The binder covers a surface on a bacterial GIY-YIG nuclease family protein, where helices, short strands and loops present a mix of nonpolar and charged side chains. All structures and binding effects here come from computation, not measurement.

Target sequence: MVNVALDWKRIDWMPNETWKKNILPKLEAVGLKPADLKRSVYVIRLNGDFCIQYPWRQSPTIYIGEGNFGQRINSHRAWVKELEGLVGDFAFQVRIAIPRVKNSPDAYLDCEAALIARFGELFGTAPLWNKQYESRRNGYLYNQKQVDQAICKGSGAKYKWAIAPMRSSTFYANFRRTDRKAAQAGEFRR

Starting binder: MSAINALSNLSDKQYKLLVKARKEFGGATLLSDPKSTEDIQKNIKKFISFIKYLKENYPEIFEPN

Backbone model:
Amino acid sequence: MVNVALDWKRIDWMPNETWKKNILPKLEAVGLKPADLKRSVYVIRLNGDFCIQYPWRQSPTIYIGEGNFGQRINSHRAWVKELEGLVGDFAFQVRIAIPRVKNSPDAYLDCEAALIARFGELFGTAPLWNKQYESRRNGYLYNQKQVDQAICKGSGAKYKWAIAPMRSSTFYANFRRTDRKAAQAGEFRR
Amino acid sequence: MSAINALSNLSDKQYKLLVKARKEFGGATLLSDPKSTEDIQKNIKKFISFIKYLKENYPEIFEPN
């Protein structure tokens, strides 16, 4: 049974950035070549300041995908632009890994399915923009710490918002003040 | 300034307007009990719609304190 390492590379993505001018240099700076991305898996997250309320827990994760992120950037841009005005001056974070299994060039498809399944196990649904769970093609084991690092568990505020600052965010102290006023008024007790 | 940052730093006067706006919007909530990915998407869309309502009808909520 293979235990596959996932050595995540991170880039920041502003939704208006273009493939050749902005994204490709960022990928090259972290050691990823365009040819390597064909068989990659990636996680798109809100930046480090905000998270989404999922059924059981909060996470900044919004999408888990496979293949070349840059070739799919226009499709993803349409989804992420709805969030741009809510979260301020931001980059999205994209975490990219190439799962390597001897004689298994399609391991990345199994990996994507495993990540979505693990997300569902932790958070109660697939990520925000994933339409469905994917079937496992193989059954490889992936390093669980590295999986959990990429799909990232967020910290919840006492009162759950659809999108909320994480505890690590400089906005969190202000958010707690607003929550306390709402709790005192009984606003969030449904 | 992002909408969430503004909502995280309200004066007492601005907070009262937020409460009023939420009642007018039909009880649109910043909270829900989602069961599916579709529910998560609905929660996000409702939150976005509420922010648009605030910007159109209560722009003073987004003024610095």

The starting binder has 65 residues and three helices. Each trial modifies the template, meaning the best design so far.

## Trial 1

It seems that changing Ile4 to Phe, Val19 to Ile and Ile40 to Tyr is highly unfavorable to predicted binding. In the template, Ile4 rests against target Phe50, Leu86 and Ile163, Ile40 meets target Tyr54 and Leu128, and Val19 only grazes target Glu187. The variant cannot be placed reliably. Every replacement is larger, so crowding is plausible, but its source is unresolved. The template stays.

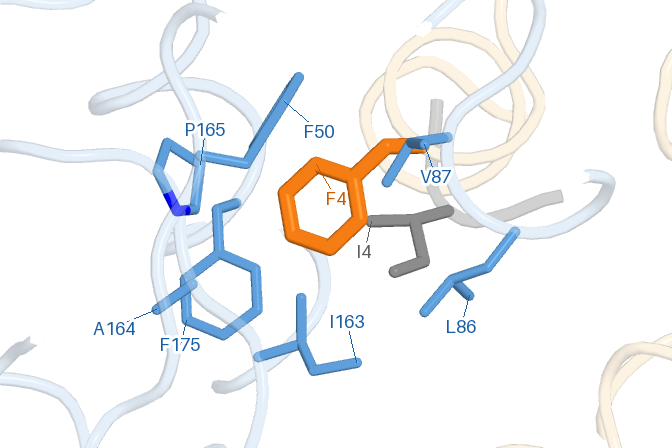
Ile4 to Phe near target Phe50, Leu86 and Ile163, with the old side chain gray, the new one orange and target residues blue. Here and below, any dashes link polar atoms that lie close in one sampled model; the text follows the consensus of the predictions, so the two can differ.

## Trial 2

Changing Ala3 to Pro, Tyr15 to Phe and Phe47 to Gln is a predicted gain for binding. Gln47, in the third helix, keeps the old ring's contacts with target Leu86 and Trp161 and adds hydrogen bonds to the backbone of target Ala162 and Ile163. Its amide may satisfy polar atoms that a phenyl ring cannot.

Pro3 trades a backbone hydrogen bond with target Leu86 for packing against it. Phe15 loses the hydroxyl's bond to target Ala182 but lies against target Thr178, Lys181 and Ala182. The changes share the credit, and all enter the template.

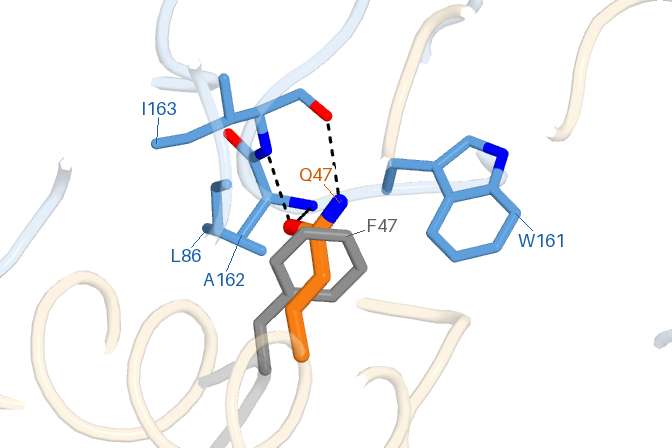
Phe47 to Gln beside target Leu86, Trp161, Ala162 and Ile163.

## Trial 3

The computed verdict on Arg22 to Leu, Leu31 to Ala and Ser32 to Glu is improved binding. Loop residue Leu31 leans on target Lys160, whereas Ala31 forms a backbone-to-backbone hydrogen bond with it and also touches target Trp161. The smaller side chain may let the main chains approach. Leu22 gives up arginine's salt bridge to target Glu187 and meets target Ala182, while position 32 has no lasting contact either way. All three carry forward.

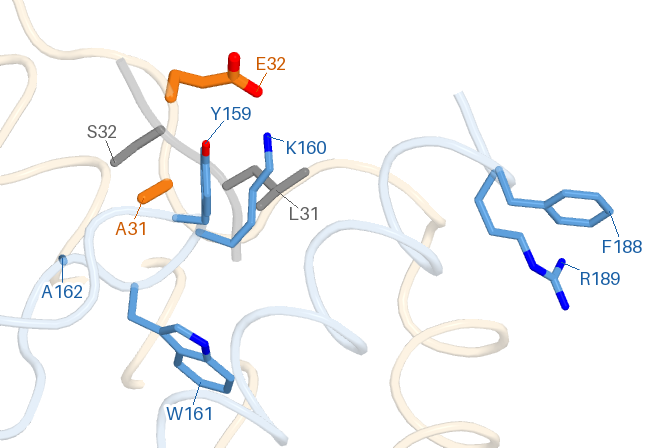
Leu31 to Ala and Ser32 to Glu near target Lys160, Trp161 and Phe188.

## Trial 4

It seems that Ser2 to Ala with Ile40 to Val favors predicted binding. Ala2 keeps target Val87 and adds target Phe50, both suitable neighbors for a methyl group. Val40, in the third helix, retains target Tyr54 but releases target Leu128. Binder Ala31, Pro34 and Thr37 gain contacts with target Ala162, Tyr54 and Thr125, respectively, suggesting that the shorter side chain lets this region settle closer. Both changes join the template.

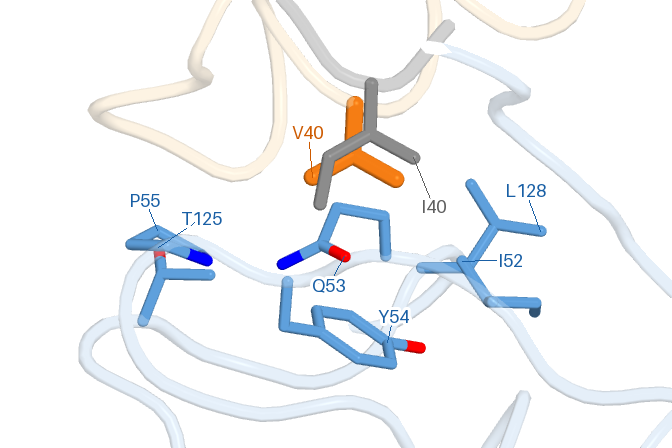
Ile40 to Val among target Ile52, Tyr54 and Leu128.

## Trial 5

Ala31 to Ile with Gln47 to Phe is a large predicted loss for binding. Ile31 reaches target Gln53 but forfeits the backbone bond to target Lys160. Phe47 still touches target Leu86 and Trp161 but cannot hydrogen bond to target Ala162 and Ile163. Binder Ile4 also loses target Pro165 and Phe175. Nonpolar bulk appears a poor substitute for bonds to this stretch of target backbone, and neither change is kept.

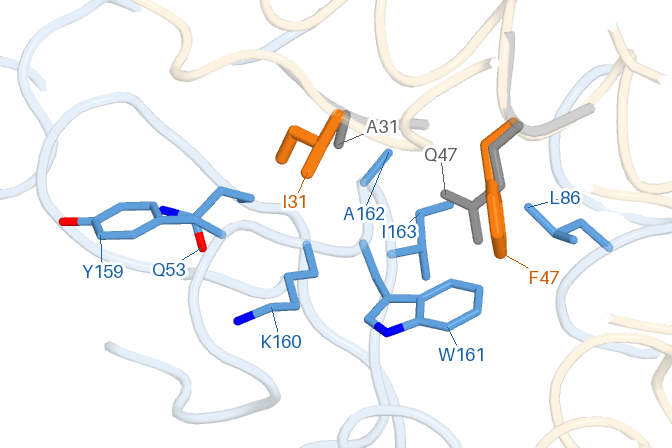
Gln47 to Phe and Ala31 to Ile around target Lys160, Trp161, Ala162 and Ile163.

## Trial 6

The computed verdict on Ala2 to Ser, Phe15 to Ile and Leu22 to Lys is essentially unchanged binding. Ile15, in the second helix, covers the same target Thr178, Lys181 and Ala182 as Phe15, so a ring may be unnecessary. Ser2 loses target Phe50, and Lys22 leaves target Glu187 and Phe188, which Leu22 now touches in the template. These contacts may matter little, or new ones from binder Leu10 and Val19 may compensate. The template stays.

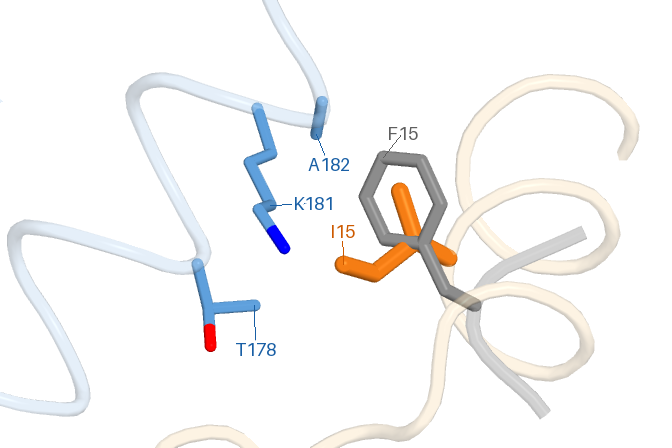
Phe15 to Ile against target Thr178, Lys181 and Ala182.

## Trial 7

It seems that introducing Ile4 to Val, Asp33 to Trp and Val40 to Leu strongly disfavors predicted binding. No dependable arrangement of the complex emerges. Val4 offers less carbon to fill the hollow lined by target Phe50, Leu86, Ile163, Pro165 and Phe175. Trp33 cannot keep aspartate's salt bridge to target Lys160, and Leu40 adds bulk beside target Tyr54. Any could be responsible, and all are dropped.

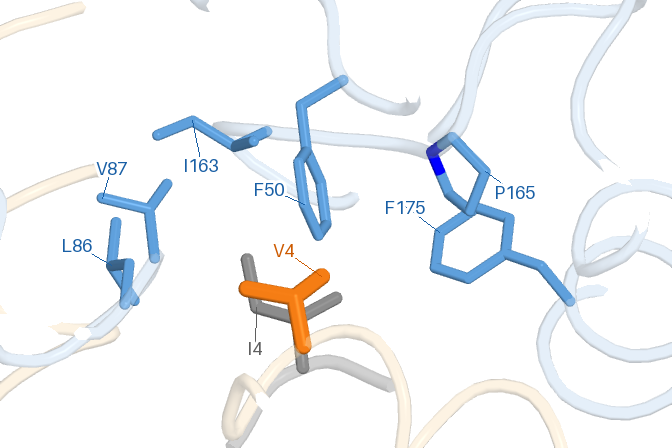
Ile4 to Val among target Phe50, Leu86, Ile163, Pro165 and Phe175.

## Trial 8

Ser36 to Ile with Lys45 to Asp is a large loss for predicted binding. The variant's position is uncertain, and the old contacts explain little: Ser36 only brushes target Pro55 and Thr125, and Lys45 only brushes target Glu82. Isoleucine might disturb the loop leading into the third helix, or aspartate might repel that glutamate. Neither is retained.

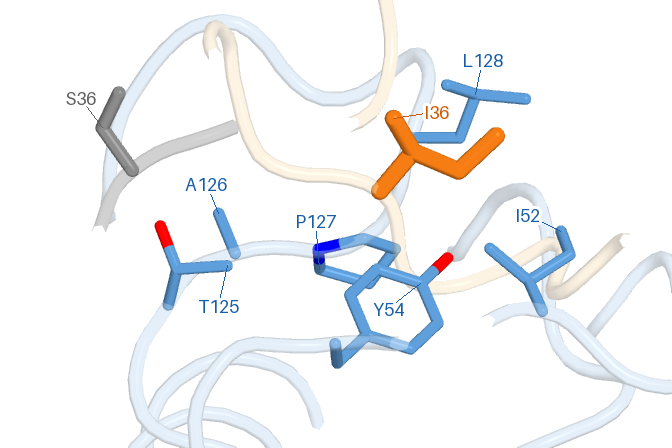
Ser36 to Ile near target Tyr54, Thr125 and Leu128, with the variant laid onto the template's pose.

## Trial 9

The computed verdict on Lys23 to Ala, Gln41 to Met and binder Phe50 to Tyr is greatly reduced binding. Met41 keeps target Leu128 and reaches target Trp129, but lacks the amide that bonds to the Leu128 backbone. Ala23 nearly loses target Glu187, and Tyr50 nearly loses target Trp161. Binder Ile4 also parts from target Ile163 and Pro165, suggesting a loosening well beyond the changed sites. The template stands.

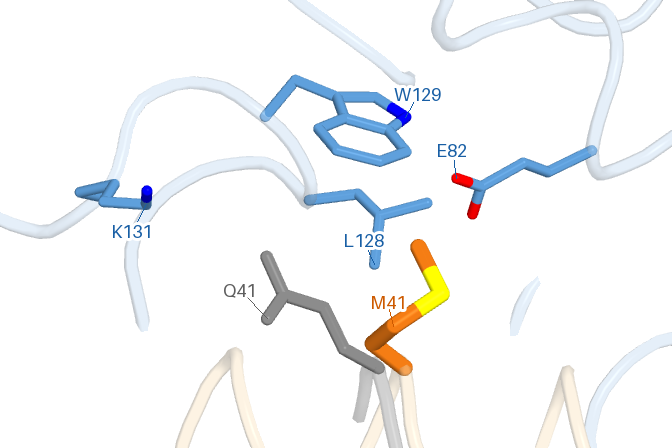
Gln41 to Met beside target Leu128 and Trp129.

## Trial 10

It seems that Asn5 to Gln with Ile44 to Val is unfavorable to predicted binding. Gln5, in the first helix, keeps target Phe171 but loses target Phe50, and binder Met1 leaves target Phe171. Val44 touches the same target Leu128, Ala162 and Ile163 as Ile44, though with one carbon fewer it may fill the space less well. Both are discarded.

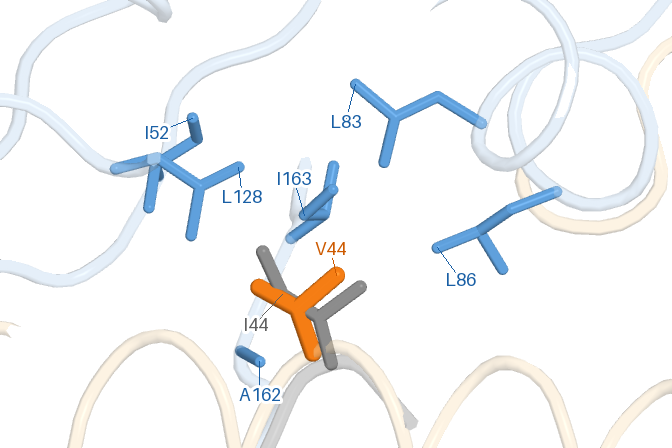
Ile44 to Val among target Leu128, Ala162 and Ile163.

## Trial 11

Changing Pro34 to Ala, Val40 to Glu and binder Phe50 to Tyr is a large predicted loss for binding. No trustworthy complex results. The changes remove the proline ring lying on target Gln53, Tyr54 and Pro55, replace a nonpolar contact on target Tyr54 with a charge, and add a hydroxyl to the ring beside target Trp161. Burying the glutamate could be costly, though that effect is not isolated. None carries forward.

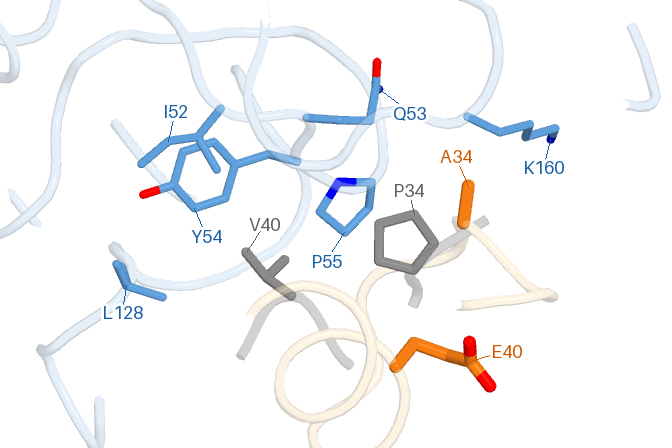
Val40 to Glu and Pro34 to Ala near target Gln53, Tyr54 and Pro55, with the variant laid onto the template's pose.

## Trial 12

The computed verdict on Ala2 to Thr, Leu7 to Phe and Lys23 to Arg is sharply reduced binding. Phe7 keeps target Trp161 but loses leucine's contact with target Phe175 and its backbone bond to target Thr178. Thr2 exchanges target Phe50 for target Gly88. Binder Met1, Asn5 and Ser8 also shed aromatic contacts, suggesting a shifted first helix. A new salt bridge from Arg23 to target Glu187 does not rescue the variant, and the template stays.

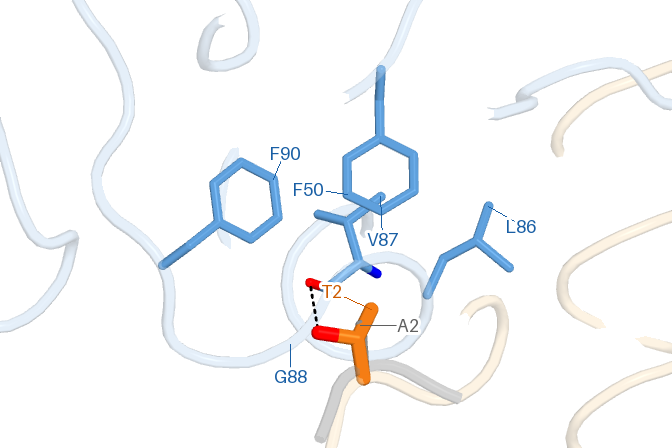
Ala2 to Thr near target Phe50, Val87 and Gly88.

## Trial 13

It seems that the combination of Leu7 to Ile, Lys35 to Arg and Ile44 to Thr is very unfavorable to predicted binding. The binder finds no convincing placement. Ile7 moves the side-chain branch beside target Trp161 and Phe175, and Thr44 brings a hydroxyl to the nonpolar patch of target Leu128, Ala162 and Ile163. These seem likelier causes than the change at Lys35, which scarcely reaches target Pro55 and Gly124. All are set aside.

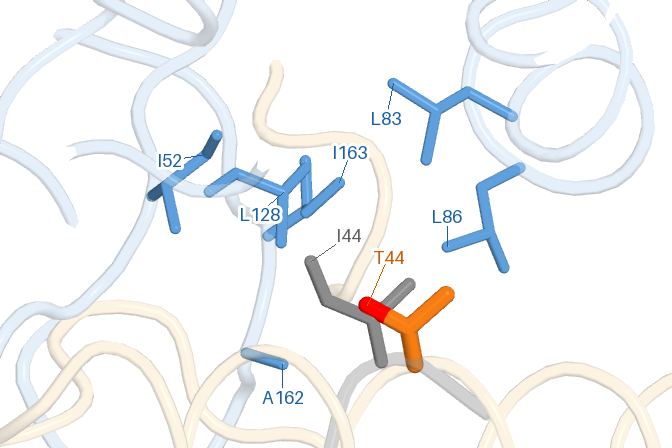
Ile44 to Thr near target Leu128, Ala162 and Ile163, with the variant laid onto the template's pose.

## Trial 14

Changing Asn5 to Glu, Leu22 to Arg and Pro34 to Ala is a predicted loss for binding. Glu5 retains target Phe50 and Phe171. Arg22 keeps target Phe188, leaves Glu187, reaches Trp161 and forms a salt bridge with Asp179. Ala34, however, gives up proline's packing on target Gln53, Tyr54 and Pro55, and binder Ile4 loses target Ile163 and Pro165. The lost packing may outweigh the new charge pairing. The template stands.

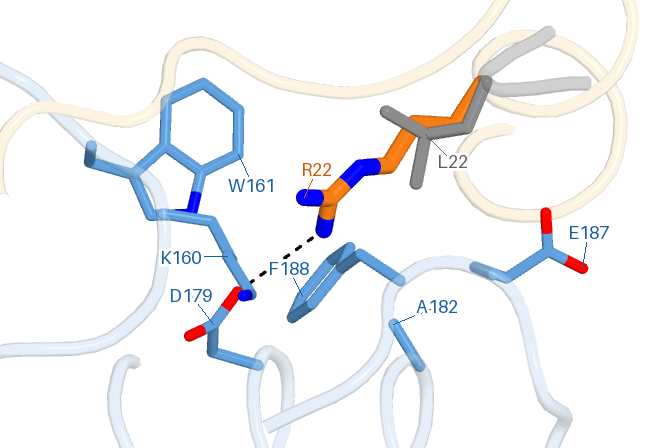
Leu22 to Arg near target Trp161, Asp179, Glu187 and Phe188.

## Trial 15

The computed verdict on Pro3 to Gly, Phe15 to Tyr and Ala28 to Leu is reduced binding. Gly3 only skims target Gly85 and Leu86, where proline sat closely, and its flexibility may loosen the start of the first helix. Tyr15 keeps target Thr178 and Lys181 but loses Ala182. Leu28, in a loop where alanine had little contact, reaches target Trp161, apparently without making up the difference. None is kept.

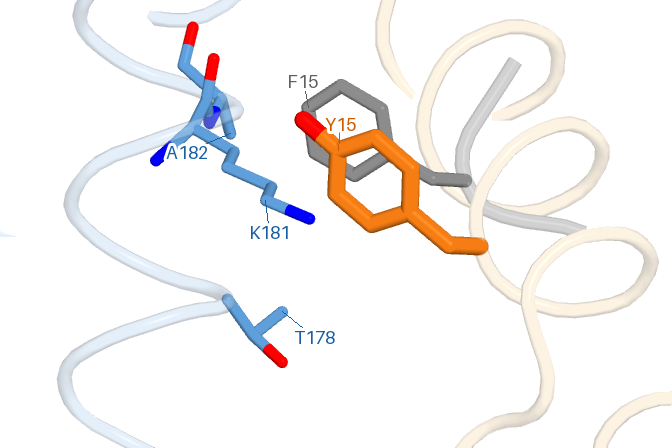
Phe15 to Tyr beside target Thr178, Lys181 and Ala182.

## Trial 16

It seems that Leu7 to Val with Gln47 to Asn is strongly unfavorable to predicted binding. Val7 keeps target Trp161 but loses target Phe175 and the backbone bond to target Thr178. Asn47 still hydrogen bonds to target Ala162, but no longer to Ile163. Both side chains are one carbon shorter, so reach may matter even when the chemistry is conserved. The template stays.

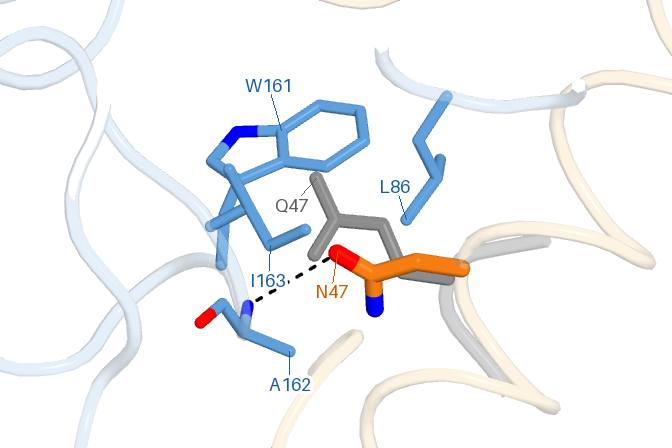
Gln47 to Asn beside target Leu86, Trp161, Ala162 and Ile163.

## The resulting design

The best design is the template from trial 4, carrying Ala2, Pro3, Phe15, Leu22, Ala31, Glu32, Val40 and Gln47. Its predicted binding is far better than the start's, and its interface is modelled with confidence.

Final binder: MAPINALSNLSDKQFKLLVKALKEFGGATLAEDPKSTEDVQKNIKKQISFIKYLKENYPEIFEPN

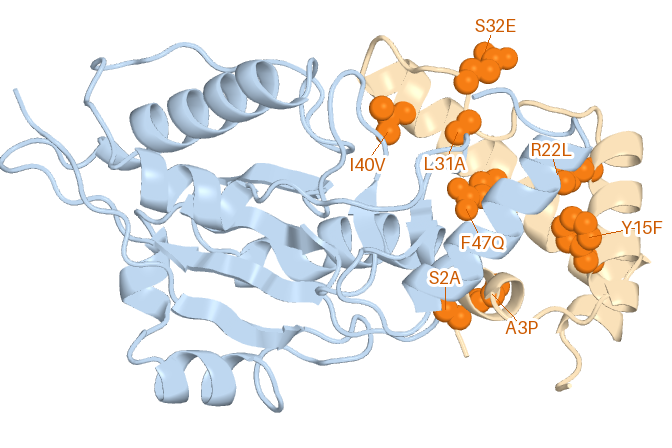
The whole final complex, with the target pale blue, the binder pale orange and side chains that differ from the start as orange spheres.

## What the target wants

Because the changes come in groups, preferences at single positions are inferences. The predictions favor closely fitted nonpolar side chains on the binder: Ile4 in the hollow around target Phe50, Leu86 and Phe175, Leu7 against target Trp161 and Phe175, and Ile44 against target Leu128 and Ile163. Pro3 suits target Leu86, Pro34 and compact Val40 suit target Tyr54, and binder Phe50 suits target Trp161. Position 15 appears to accept Phe or Ile.

They also favor hydrogen bonds to the target's backbone: a small residue at binder position 31 to approach target Lys160, Gln47 to reach target Ala162 and Ile163, and Gln41 for target Leu128.

The modelled outcomes argue against resizing or rebranching binder residues 4 and 7, adding bulk at 31 or 40, putting charge at 40, shrinking 44 or making it polar, and replacing either glutamine. Extra salt bridges at the edge do not appear to repay a loosened fit in the center.